Mutations in an antibody Fv designed against a DNA ligase BRCT domain

The target was the BRCT domain of DNA ligase from Alkaliphilus oremlandii.

Target sequence: QQENIFLGKTVVVTGTLEKYGRKEIKELLEKLGAKVTGSVSKNTDFLLAGEAAGSKLEKAMEIIASGVETSLRIISEAEFEAML

Starting Fv, numbered sequentially along each chain: VH: EVQLVESGGGLVQPGGSLRLSCAASGFKLYEFRMNWVRQAPGKGLEWVGEIDTFVGGSTTHYAESVKGRFTISRDDSKNSLYLQMNSLKTEDTAVYYCARIMRFGYEADGEDKPEEPWGQGTTVTVSS VL: DIVMTQTPLSLSVTPGQPASISCKSSQSLVFHFGRNLLNWVLQKPGQSPQRLIYEASNRDSGVPDRFSGSGSGTDFTLKISRVEAEDVGVYYCMQIYSLITFGQGTKLEIK

The two are predicted to dock like this:
Amino acid sequence: QQENIFLGKTVVVTGTLEKYGRKEIKELLEKLGAKVTGSVSKNTDFLLAGEAAGSKLEKAMEIIASGVETSLRIISEAEFEAML
Amino acid sequence: EVQLVESGGGLVQPGGSLRLSCAASGFKLYEFRMNWVRQAPGKGLEWVGEIDTFVGGSTTHYAESVKGRFTISRDDSKNSLYLQMNSLKTEDTAVYYCARIMRFGYEADGEDKPEEPWGQGTTVTVSS
Amino acid sequence: DIVMTQTPLSLSVTPGQPASISCKSSQSLVFHFGRNLLNWVLQKPGQSPQRLIYEASNRDSGVPDRFSGSGSGTDFTLKISRVEAEDVGVYYCMQIYSLITFGQGTKLEIK
């Protein structure tokens, strides 16, 4: 397993991505050693948010704004690509 | 029900300024790329510009014909989109629409299925 | 900018007869996963534009199956198998591959 930013990280994907279908992005993230989950929590490391991100984006923003200790970071598809 | 309502159109002299507003209901503007499109009398549709999602950095882009004169902004607390138009010319005379145009209608996570609403338009007339 | 060229610019059709509108782009509109980022939009008299077809061939919800889109790359076609009175208006192709541009529009009228 090659070292990368996503290795051992919990990732939630929401909304519509430009380059990836839902299965494709899940498979890519799992190949990188990430755990892909459906729910956002303070233990989520990344929310990968495309267009129409909906309630998962709102939840992530609430968690970050609350000031609780978290590594949660909201990233765009462009940021995701730059982190590969 | 998702809805967009434009306002702020009117009669203005060449060289003048006008600010158009677009109030959104039924969805959060910041989750979508939003667009302004105009239609001169008797003419076709012309894209004016866009503002990207909040996660995408709220980056704006403009048609060459308006670049430097028009500014798009968004007020997330009011769920409203704006078009500030400066140095207006007679060729800016048009009905102005705000529109939610999704570039990527490919798979969503199943929360809400986005529609592509357009507003009813607001008329800007630039004349001496 | 991507130039979109529609033909014809005007159609007059007997009810029940087919109609076909061509749209050509100045460059390929093929995006990731083979998607063609070309939409068809209808503006009925006195109304705001509304989407009919997305990604070249997919009908929007509520659009009758007599409307069909086809084509790929630079050449796209909208067909109406049997024109009805409610289909009158101006049809635009619209590319969303880059900064949005529209075709000139095709006005559809009933004979």
């Amino acid at each position: 397993q090659q070292e990368n930013i996503f290795l051992g990280k919990t990732v939630v994907v929401t909304g519509t991505l430009e380059k990836y279908g839902r299965k494709e992005i899940k498979e890519l993230l799992e190949k990188l050693g990430a755990k892909v989950t459906g729910s956002v929590s303070k233990n989520t490391d990344f929310l990968l948010a495309g267009e129409a991100a909906g309630s998962k984006l709102e939840k992530a923003m609430e968690i970050i704004a609350s000031g609780v200790e978290t590594s949660l970071r909201i990233i765009s598809e462009a940021e995701f690509e730059a982190m590969l | 029900e998702v809805q967009l309502v434009e306002s702020g159109g009117g009669l203005v002299q060449p060289g003048g300024s006008l600010r158009l507003s677009c109030a959104a209901s039924g969805f959060k503007l910041y989750e979508f790329r939003m667009n302004w499109v105009r239609q001169a009398p008797g003419k076709g549709l012309e894209w004016v510009g866009e503002i990207d999602t909040f996660v995408g950095g709220s980056t704006t882009h403009y048609a060459e014909s308006v670049k430097g004169r028009f500014t798009i902004s968004r007020d997330d607390s009011k769920n409203s989109l704006y078009l500030q138009m400066n140095s207006l010319k007679t060729e800016d005379t048009a009905v102005y629409y705000c529109a939610r145009i999704m570039r990527f209608g490919y798979e969503a996570d199943g929360e809400d299925k986005p529609e592509e609403p357009w507003g009813q338009g607001t008329t800007v007339t630039v004349s001496s | 900018d991507i130039v979109m060229t529609q033909t014809p610019l005007s159609l007059s059709v007997t009810p029940g007869q087919p109609a076909s509108i061509s749209c050509k782009s100045s460059q390929s509109l093929v995006f990731h996963f083979g998607r063609n980022l070309l939409n068809w939009v209808l503006q009925k008299p006195g109304q705001s534009p509304q989407r009919l077809i997305y990604e070249a061939s997919n009908r929007d919800s509520g659009v009758p199956d007599r409307f069909s889109g086809s084509g790929s790359g630079t050449d796209f076609t909208l067909k109406i198998s049997r024109v009805e009175a409610e289909d009158v208006g101006v049809y635009y192709c619209m590319q969303i591959y880059s900064l949005i541009t529209f075709g000139q529009g095709t006005k559809l009228e009933i004979k």

All structures and binding effects reported here were predicted by computation, and none was measured in an experiment.

In trial 1, VL His32→Asp had a neutral predicted effect relative to the starting design. The histidine, in CDR-L1, had rested against target Lys19. Aspartate only grazed that lysine, and the neighbouring VL Phe33 lost its contact with target Tyr20. An acid can pair with a lysine, but no salt bridge formed here. The starting design remained the current lead.

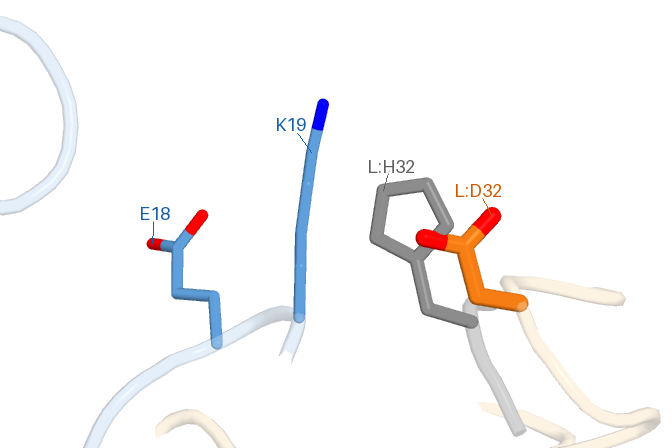
VL His32→Asp beside target Glu18 and Lys19, with the old side chain in gray, the new one in orange and target residues in blue. These views use one predicted model apiece and draw its polar contacts as dashes; the description keeps to bonds found in a majority of the models.

Trial 2 introduced VH Pro114→Leu in CDR-H3, and the predicted effect was positive. Both proline and leucine made only marginal contact with target Ala52, so the contacts at this position did not explain the gain. Elsewhere in the loop, VH Phe104 came to lie against target Thr16. Proline restricts the backbone, and its replacement may have let the loop settle differently. The mutation was carried forward.

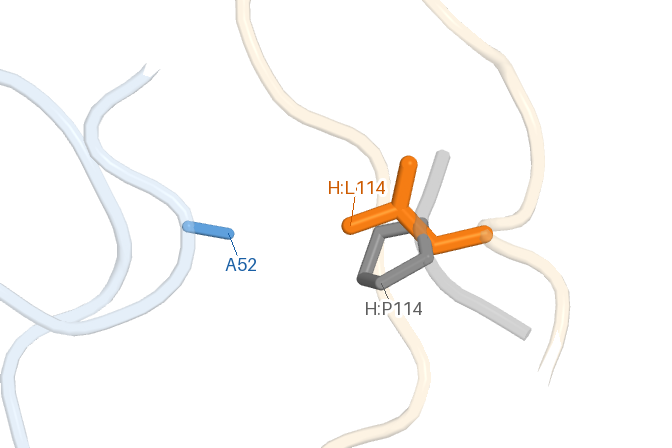
VH Pro114→Leu shown with target Ala52.

VL Phe33→Arg, in trial 3, had a positive predicted effect. The CDR-L1 phenylalanine had lain across target Lys19, Tyr20 and Gly21 in a loop and Glu24 in the adjoining helix. Arginine retained the packing against Tyr20 and formed a salt bridge with Glu24. A long, positively charged side chain probably suited this acidic site better than an aromatic ring, which could cover the glutamate but not balance its charge. This variant became the current lead.

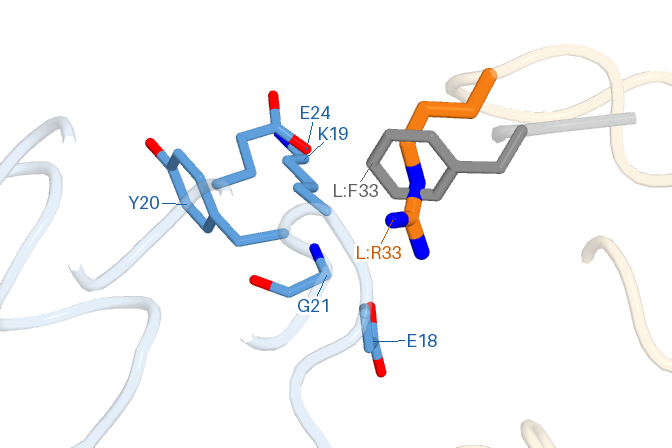
VL Phe33→Arg with target Glu18, Lys19, Tyr20, Gly21 and Glu24.

Trial 4 tested VH Glu107→Tyr, for which the predicted effect was neutral. In the current lead, this CDR-H3 glutamate only brushed target Gly15, Thr16 and Arg22. The tyrosine formed a hydrogen bond to Thr16 through its backbone, which suggested that the ring itself contributed little. The mutation was not retained.

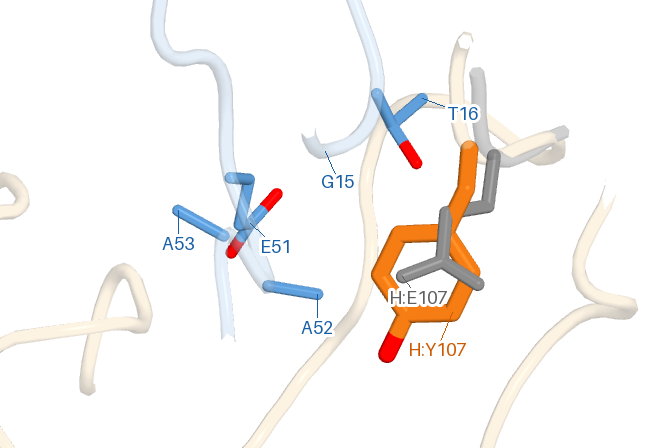
VH Glu107→Tyr with target Gly15, Thr16, Glu51, Ala52 and Ala53.

With VH Gly110→Lys in trial 5, the predicted effect was again neutral. The glycine, also in CDR-H3, had no persistent contact with the target, and lysine just reached target Arg22. Such a glancing approach between like charges would offer little attraction, although the added bulk appeared to be tolerated. The current lead kept its glycine.

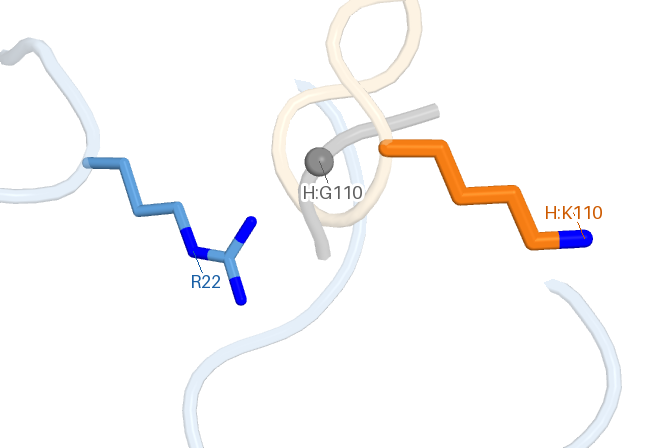
VH Gly110→Lys shown with target Arg22.

In trial 6, VH Tyr30→Gly had a strongly negative predicted effect. The CDR-H1 tyrosine had packed against Leu57 and Met61, hydrophobic residues on a target helix, whereas glycine made no lasting contact. VH Lys28 gained a salt bridge with target Glu58, but this did not compensate. The likely costs were an uncovered hydrophobic patch and a more flexible binder loop. Tyrosine was retained.

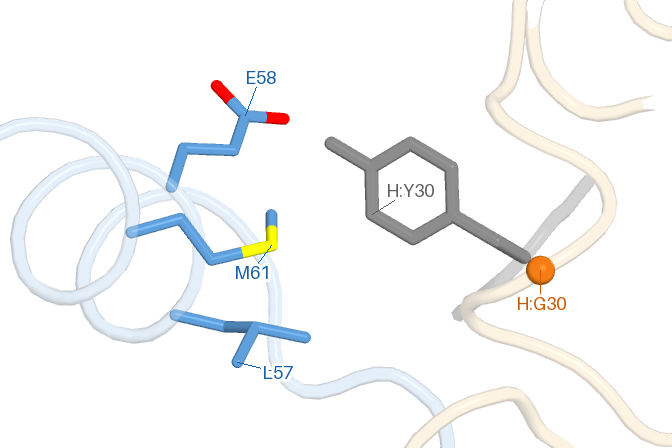
VH Tyr30→Gly with target Leu57, Glu58 and Met61.

Trial 7 introduced VH Phe104→Gly, with a positive predicted effect. The CDR-H3 phenylalanine had rested on target Glu18, while glycine only skimmed target Thr16, Leu17, Glu18 and Glu51. The adjacent VH Gly105, however, gained a hydrogen bond between its backbone and that of target Leu17. Removing the ring may have given the loop the room and freedom to meet the target main chain, at the price of a poorly matched contact between an aromatic group and an acid. The mutation joined VH Pro114→Leu and VL Phe33→Arg in the current lead.

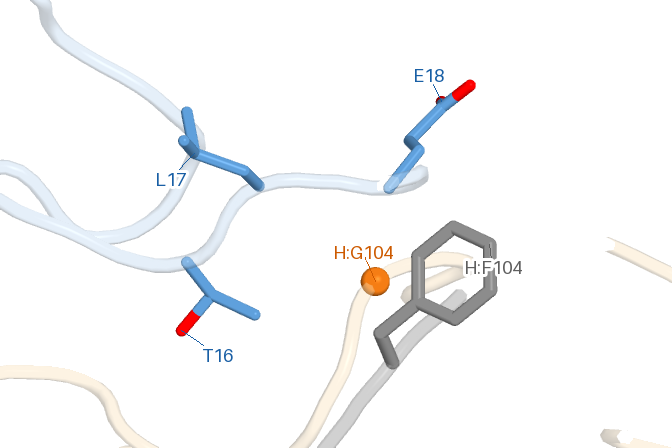
VH Phe104→Gly with target Thr16, Leu17 and Glu18.

For VL Phe31→Thr, tested in trial 8, the predicted effect was strongly negative. This CDR-L1 phenylalanine had packed against target Glu18 and Lys19, and threonine held on to neither. VH Met102 gained contact with target Thr16, but VH Tyr30 lost its packing against target Leu57, and VH Asp109 lost its hydrogen bond to target Thr14. Glutamate and lysine carry methylene groups on which a ring can lie, and a small polar side chain was probably too short to use that surface. The variant was set aside.

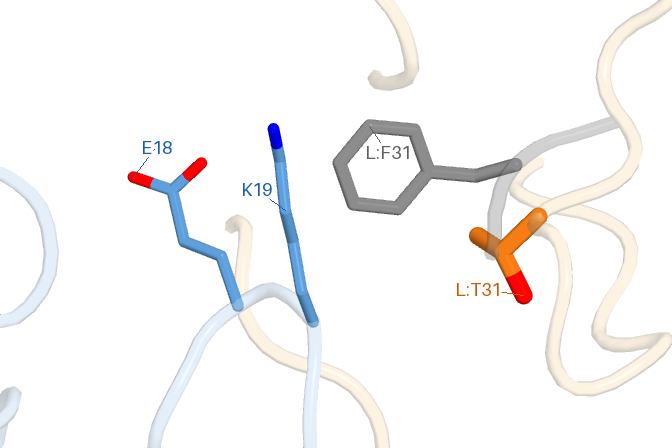
VL Phe31→Thr with target Glu18 and Lys19.

Trial 9 examined VL His32→Tyr and gave a neutral predicted effect. Tyrosine lay against target Lys19 as histidine had, while the hydrogen bond from VH Asp109 to target Thr14 disappeared. Histidine, aspartate and tyrosine had all performed similarly, suggesting that this position placed few demands on its side chain. Histidine stayed in the current lead.

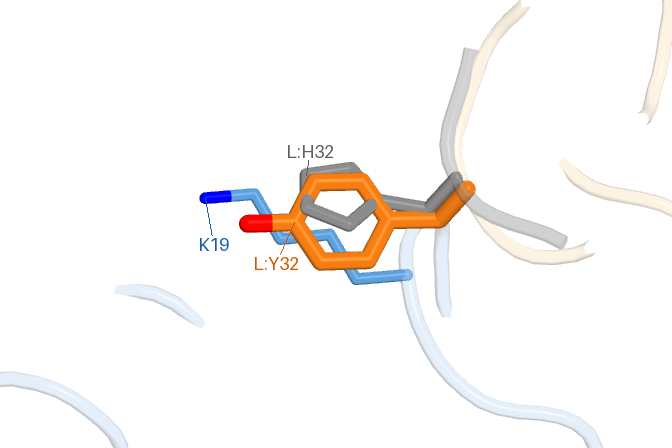
VL His32→Tyr shown with target Lys19.

VH Glu107→Arg followed in trial 10, and its predicted effect was neutral. By this stage the glutamate was hydrogen bonded to the backbone of target Arg22. Arginine packed against target Gly15, formed hydrogen bonds with target Thr16 and the backbone of target Ala52, and bonded to Arg22 through its own backbone. Nearby, VH Ala108 gained packing against target Val13 and Thr14, and the main-chain bond to target Leu17 passed from VH Gly105 to VH Tyr106. The richer contacts did not explain the unchanged outcome, although the cost of rearranging the loop or stripping water from polar groups may have offset them. The mutation was not carried forward.

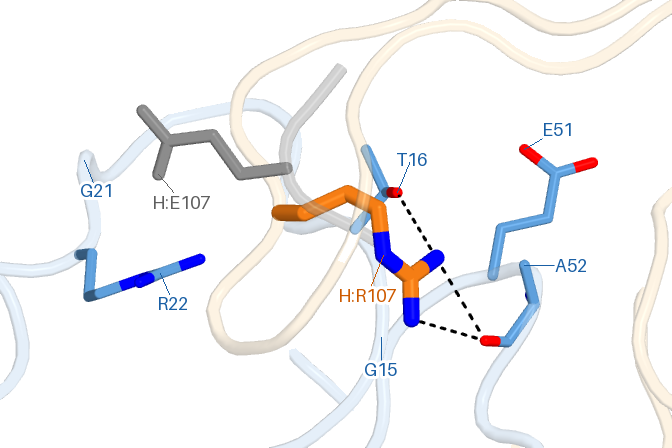
VH Glu107→Arg with target Gly15, Thr16, Gly21, Arg22, Glu51 and Ala52.

In trial 11, the predicted effect of VH Tyr30→Leu was neutral. Tyrosine had covered target Leu57 and Met61, whereas leucine made only light contact with Leu57. Given the large penalty for glycine at this position, the result suggested that neither the aromatic ring nor its full packing was required. A sizeable hydrophobic side chain may have been enough to shield part of the helix or preserve the shape of CDR-H1. The current lead was unchanged.

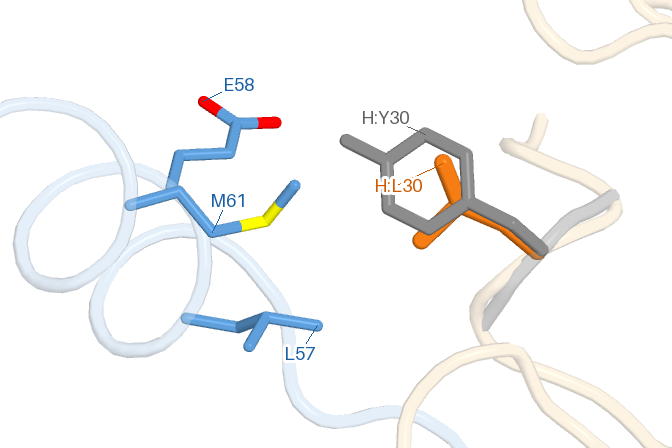
VH Tyr30→Leu with target Leu57, Glu58 and Met61.

Trial 12 tested VH Val55→Asn in CDR-H2 and produced a large negative predicted effect. Valine had nestled among target Ala49, Leu57, Ile74, Ile75 and Ser76, a mostly nonpolar site where strands meet a helix. Asparagine retained packing only against Ala49 and formed a hydrogen bond to its backbone, while VH Asp109 lost its bond to target Thr14. The two side chains are similar in size, so the penalty probably came from placing a polar amide where a branched hydrocarbon had fitted. Valine was kept.

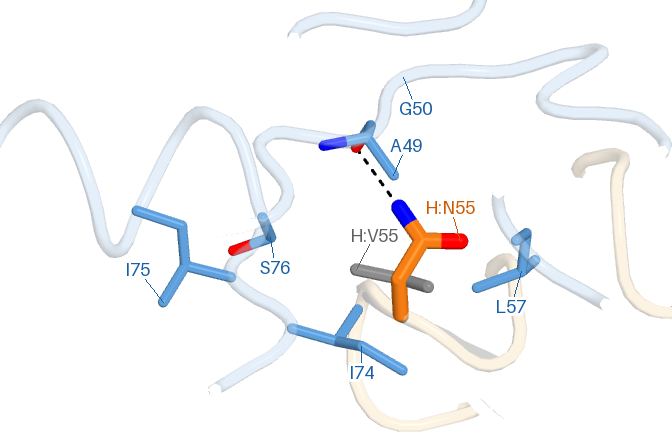
VH Val55→Asn with target Ala49, Gly50, Leu57, Ile74, Ile75 and Ser76.

The mutation in trial 13 was VH Arg103→Asn, and the predicted effect was strongly negative. The CDR-H3 arginine had both packed against target Glu18 and formed a salt bridge with it. Asparagine offered only a hydrogen bond to that glutamate, and the backbone bond between VH Gly105 and target Leu17 was lost. A short, uncharged donor apparently could not replace the reach and charge of arginine, which may also have held the adjoining loop in place. The current lead kept the arginine.

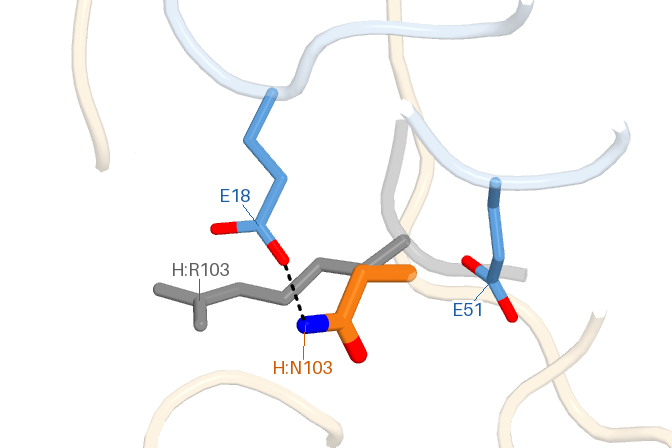
VH Arg103→Asn with target Glu18 and Glu51.

In trial 14, VL Phe31→Pro had a negative predicted effect. Like threonine, proline gave up the packing against target Glu18 and Lys19 and made no stable contact in its place. Across the interface, VH Tyr30 lost its packing with target Leu57, as did VH Phe54 with target Met61. Both replacements pointed to a need for a large side chain that could reach the target loop, though the contacts did not clearly show why proline cost less than threonine. Phenylalanine was retained.

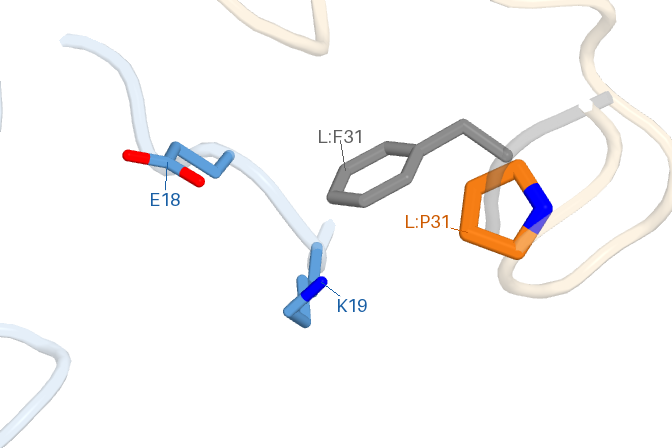
VL Phe31→Pro with target Glu18 and Lys19.

Trial 15 introduced VL Arg35→Tyr, whose predicted effect was strongly negative. This CDR-L1 arginine had donated a hydrogen bond to the backbone of target Glu18, whereas tyrosine did not engage the target consistently. VL His32 gained a hydrogen bond to target Glu24, and VH Asp109 lost its bond to target Thr14. The rigid ring probably could not place a donor where the flexible arginine had, and the loss of positive charge near an acidic residue may have added to the penalty. The mutation was dropped.

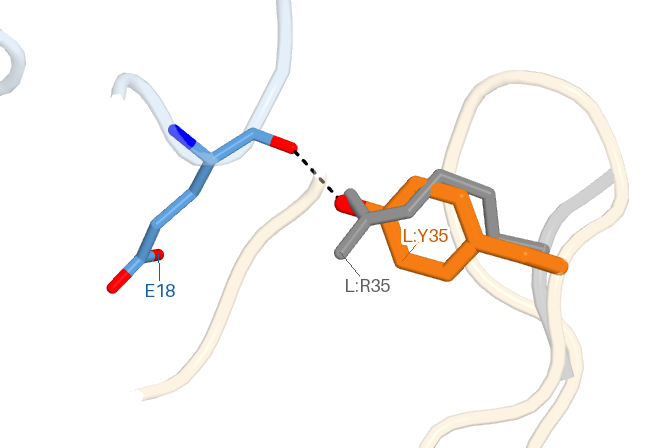
VL Arg35→Tyr shown with target Glu18.

For VH Arg103→Gly in trial 16, the predicted effect was large and negative. Glycine lost both the packing and the salt bridge with target Glu18 and only grazed target Glu51. As with asparagine, the backbone bond between VH Gly105 and target Leu17 also disappeared. The shared pattern supported the inference that arginine anchored this part of CDR-H3, and it contrasted with the benefit of glycine at the very next position. The current lead stayed as it was.

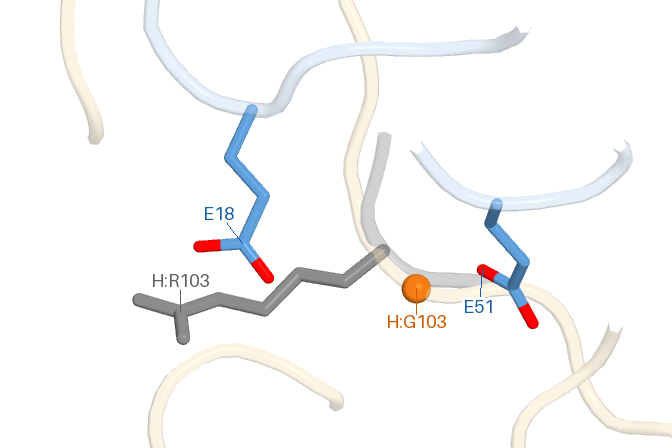
VH Arg103→Gly with target Glu18 and Glu51.

Trial 17 tested VH Phe32→Val, and the predicted effect was negative. The CDR-H1 phenylalanine had lain against target Ala52, while valine packed against target Glu51 instead. Exchanging a nonpolar partner for a charged one was probably unfavorable, and the smaller side chain may also have given the loop less support. The mutation was not adopted.

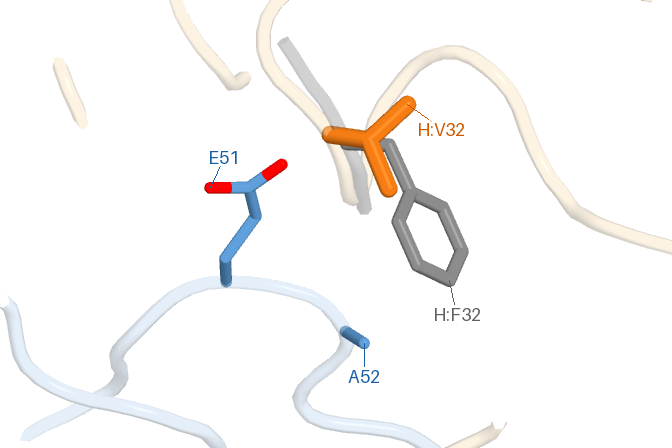
VH Phe32→Val with target Glu51 and Ala52.

The best design overall was the one obtained in trial 7, carrying VH Phe104→Gly/Pro114→Leu and VL Phe33→Arg. Relative to the starting design, the combined predicted effect was strongly positive, and the interface was modelled with confidence.

Final sequence: VH: EVQLVESGGGLVQPGGSLRLSCAASGFKLYEFRMNWVRQAPGKGLEWVGEIDTFVGGSTTHYAESVKGRFTISRDDSKNSLYLQMNSLKTEDTAVYYCARIMRGGYEADGEDKLEEPWGQGTTVTVSS VL: DIVMTQTPLSLSVTPGQPASISCKSSQSLVFHRGRNLLNWVLQKPGQSPQRLIYEASNRDSGVPDRFSGSGSGTDFTLKISRVEAEDVGVYYCMQIYSLITFGQGTKLEIK

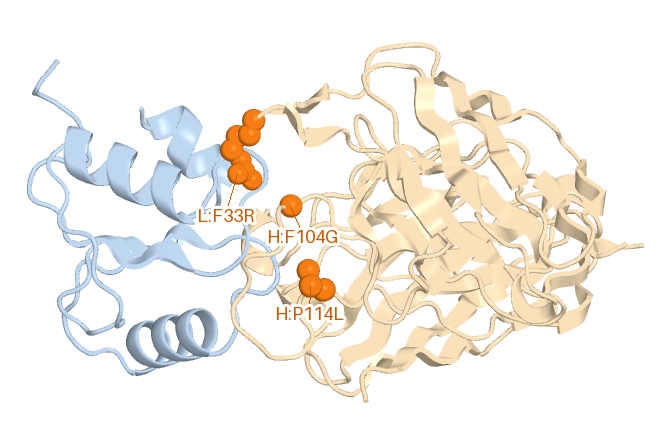
The whole final complex, with the target in pale blue, the binder in pale orange and the side chains that differ from the start as orange spheres.

Taken together, the predictions favored a binder that met the target segment from Glu18 to Glu24 with well-placed arginines. VH Arg103 paired with the side chain of target Glu18, VL Arg35 bonded to its backbone, and VL Arg33 paired with target Glu24. VH Arg33 also formed a salt bridge with Glu18 in the final model but was never varied. Beside these charges, the preferred residues were a large aromatic at VL 31, lying on target Glu18 and Lys19, and glycine at VH 104, which appeared to let the CDR-H3 backbone bond to target Leu17. Leucine was preferred to proline at VH 114, possibly through an effect on loop shape.

On the target's nonpolar surface, the predictions favored hydrophobic side chains: a compact valine at VH 55 against target Ala49, Leu57, Ile74 and Ile75, phenylalanine at VH 32 against target Ala52, and tyrosine or leucine at VH 30 near target Leu57. VL 32, VH 107 and VH 110 accepted the replacements tried without benefit, even when new contacts appeared. The changes to avoid for predicted binding were removing the arginine at VH 103 or VL 35, shrinking the aromatic residue at VL 31 or VH 32, reducing VH 30 to glycine, and placing a polar amide at VH 55.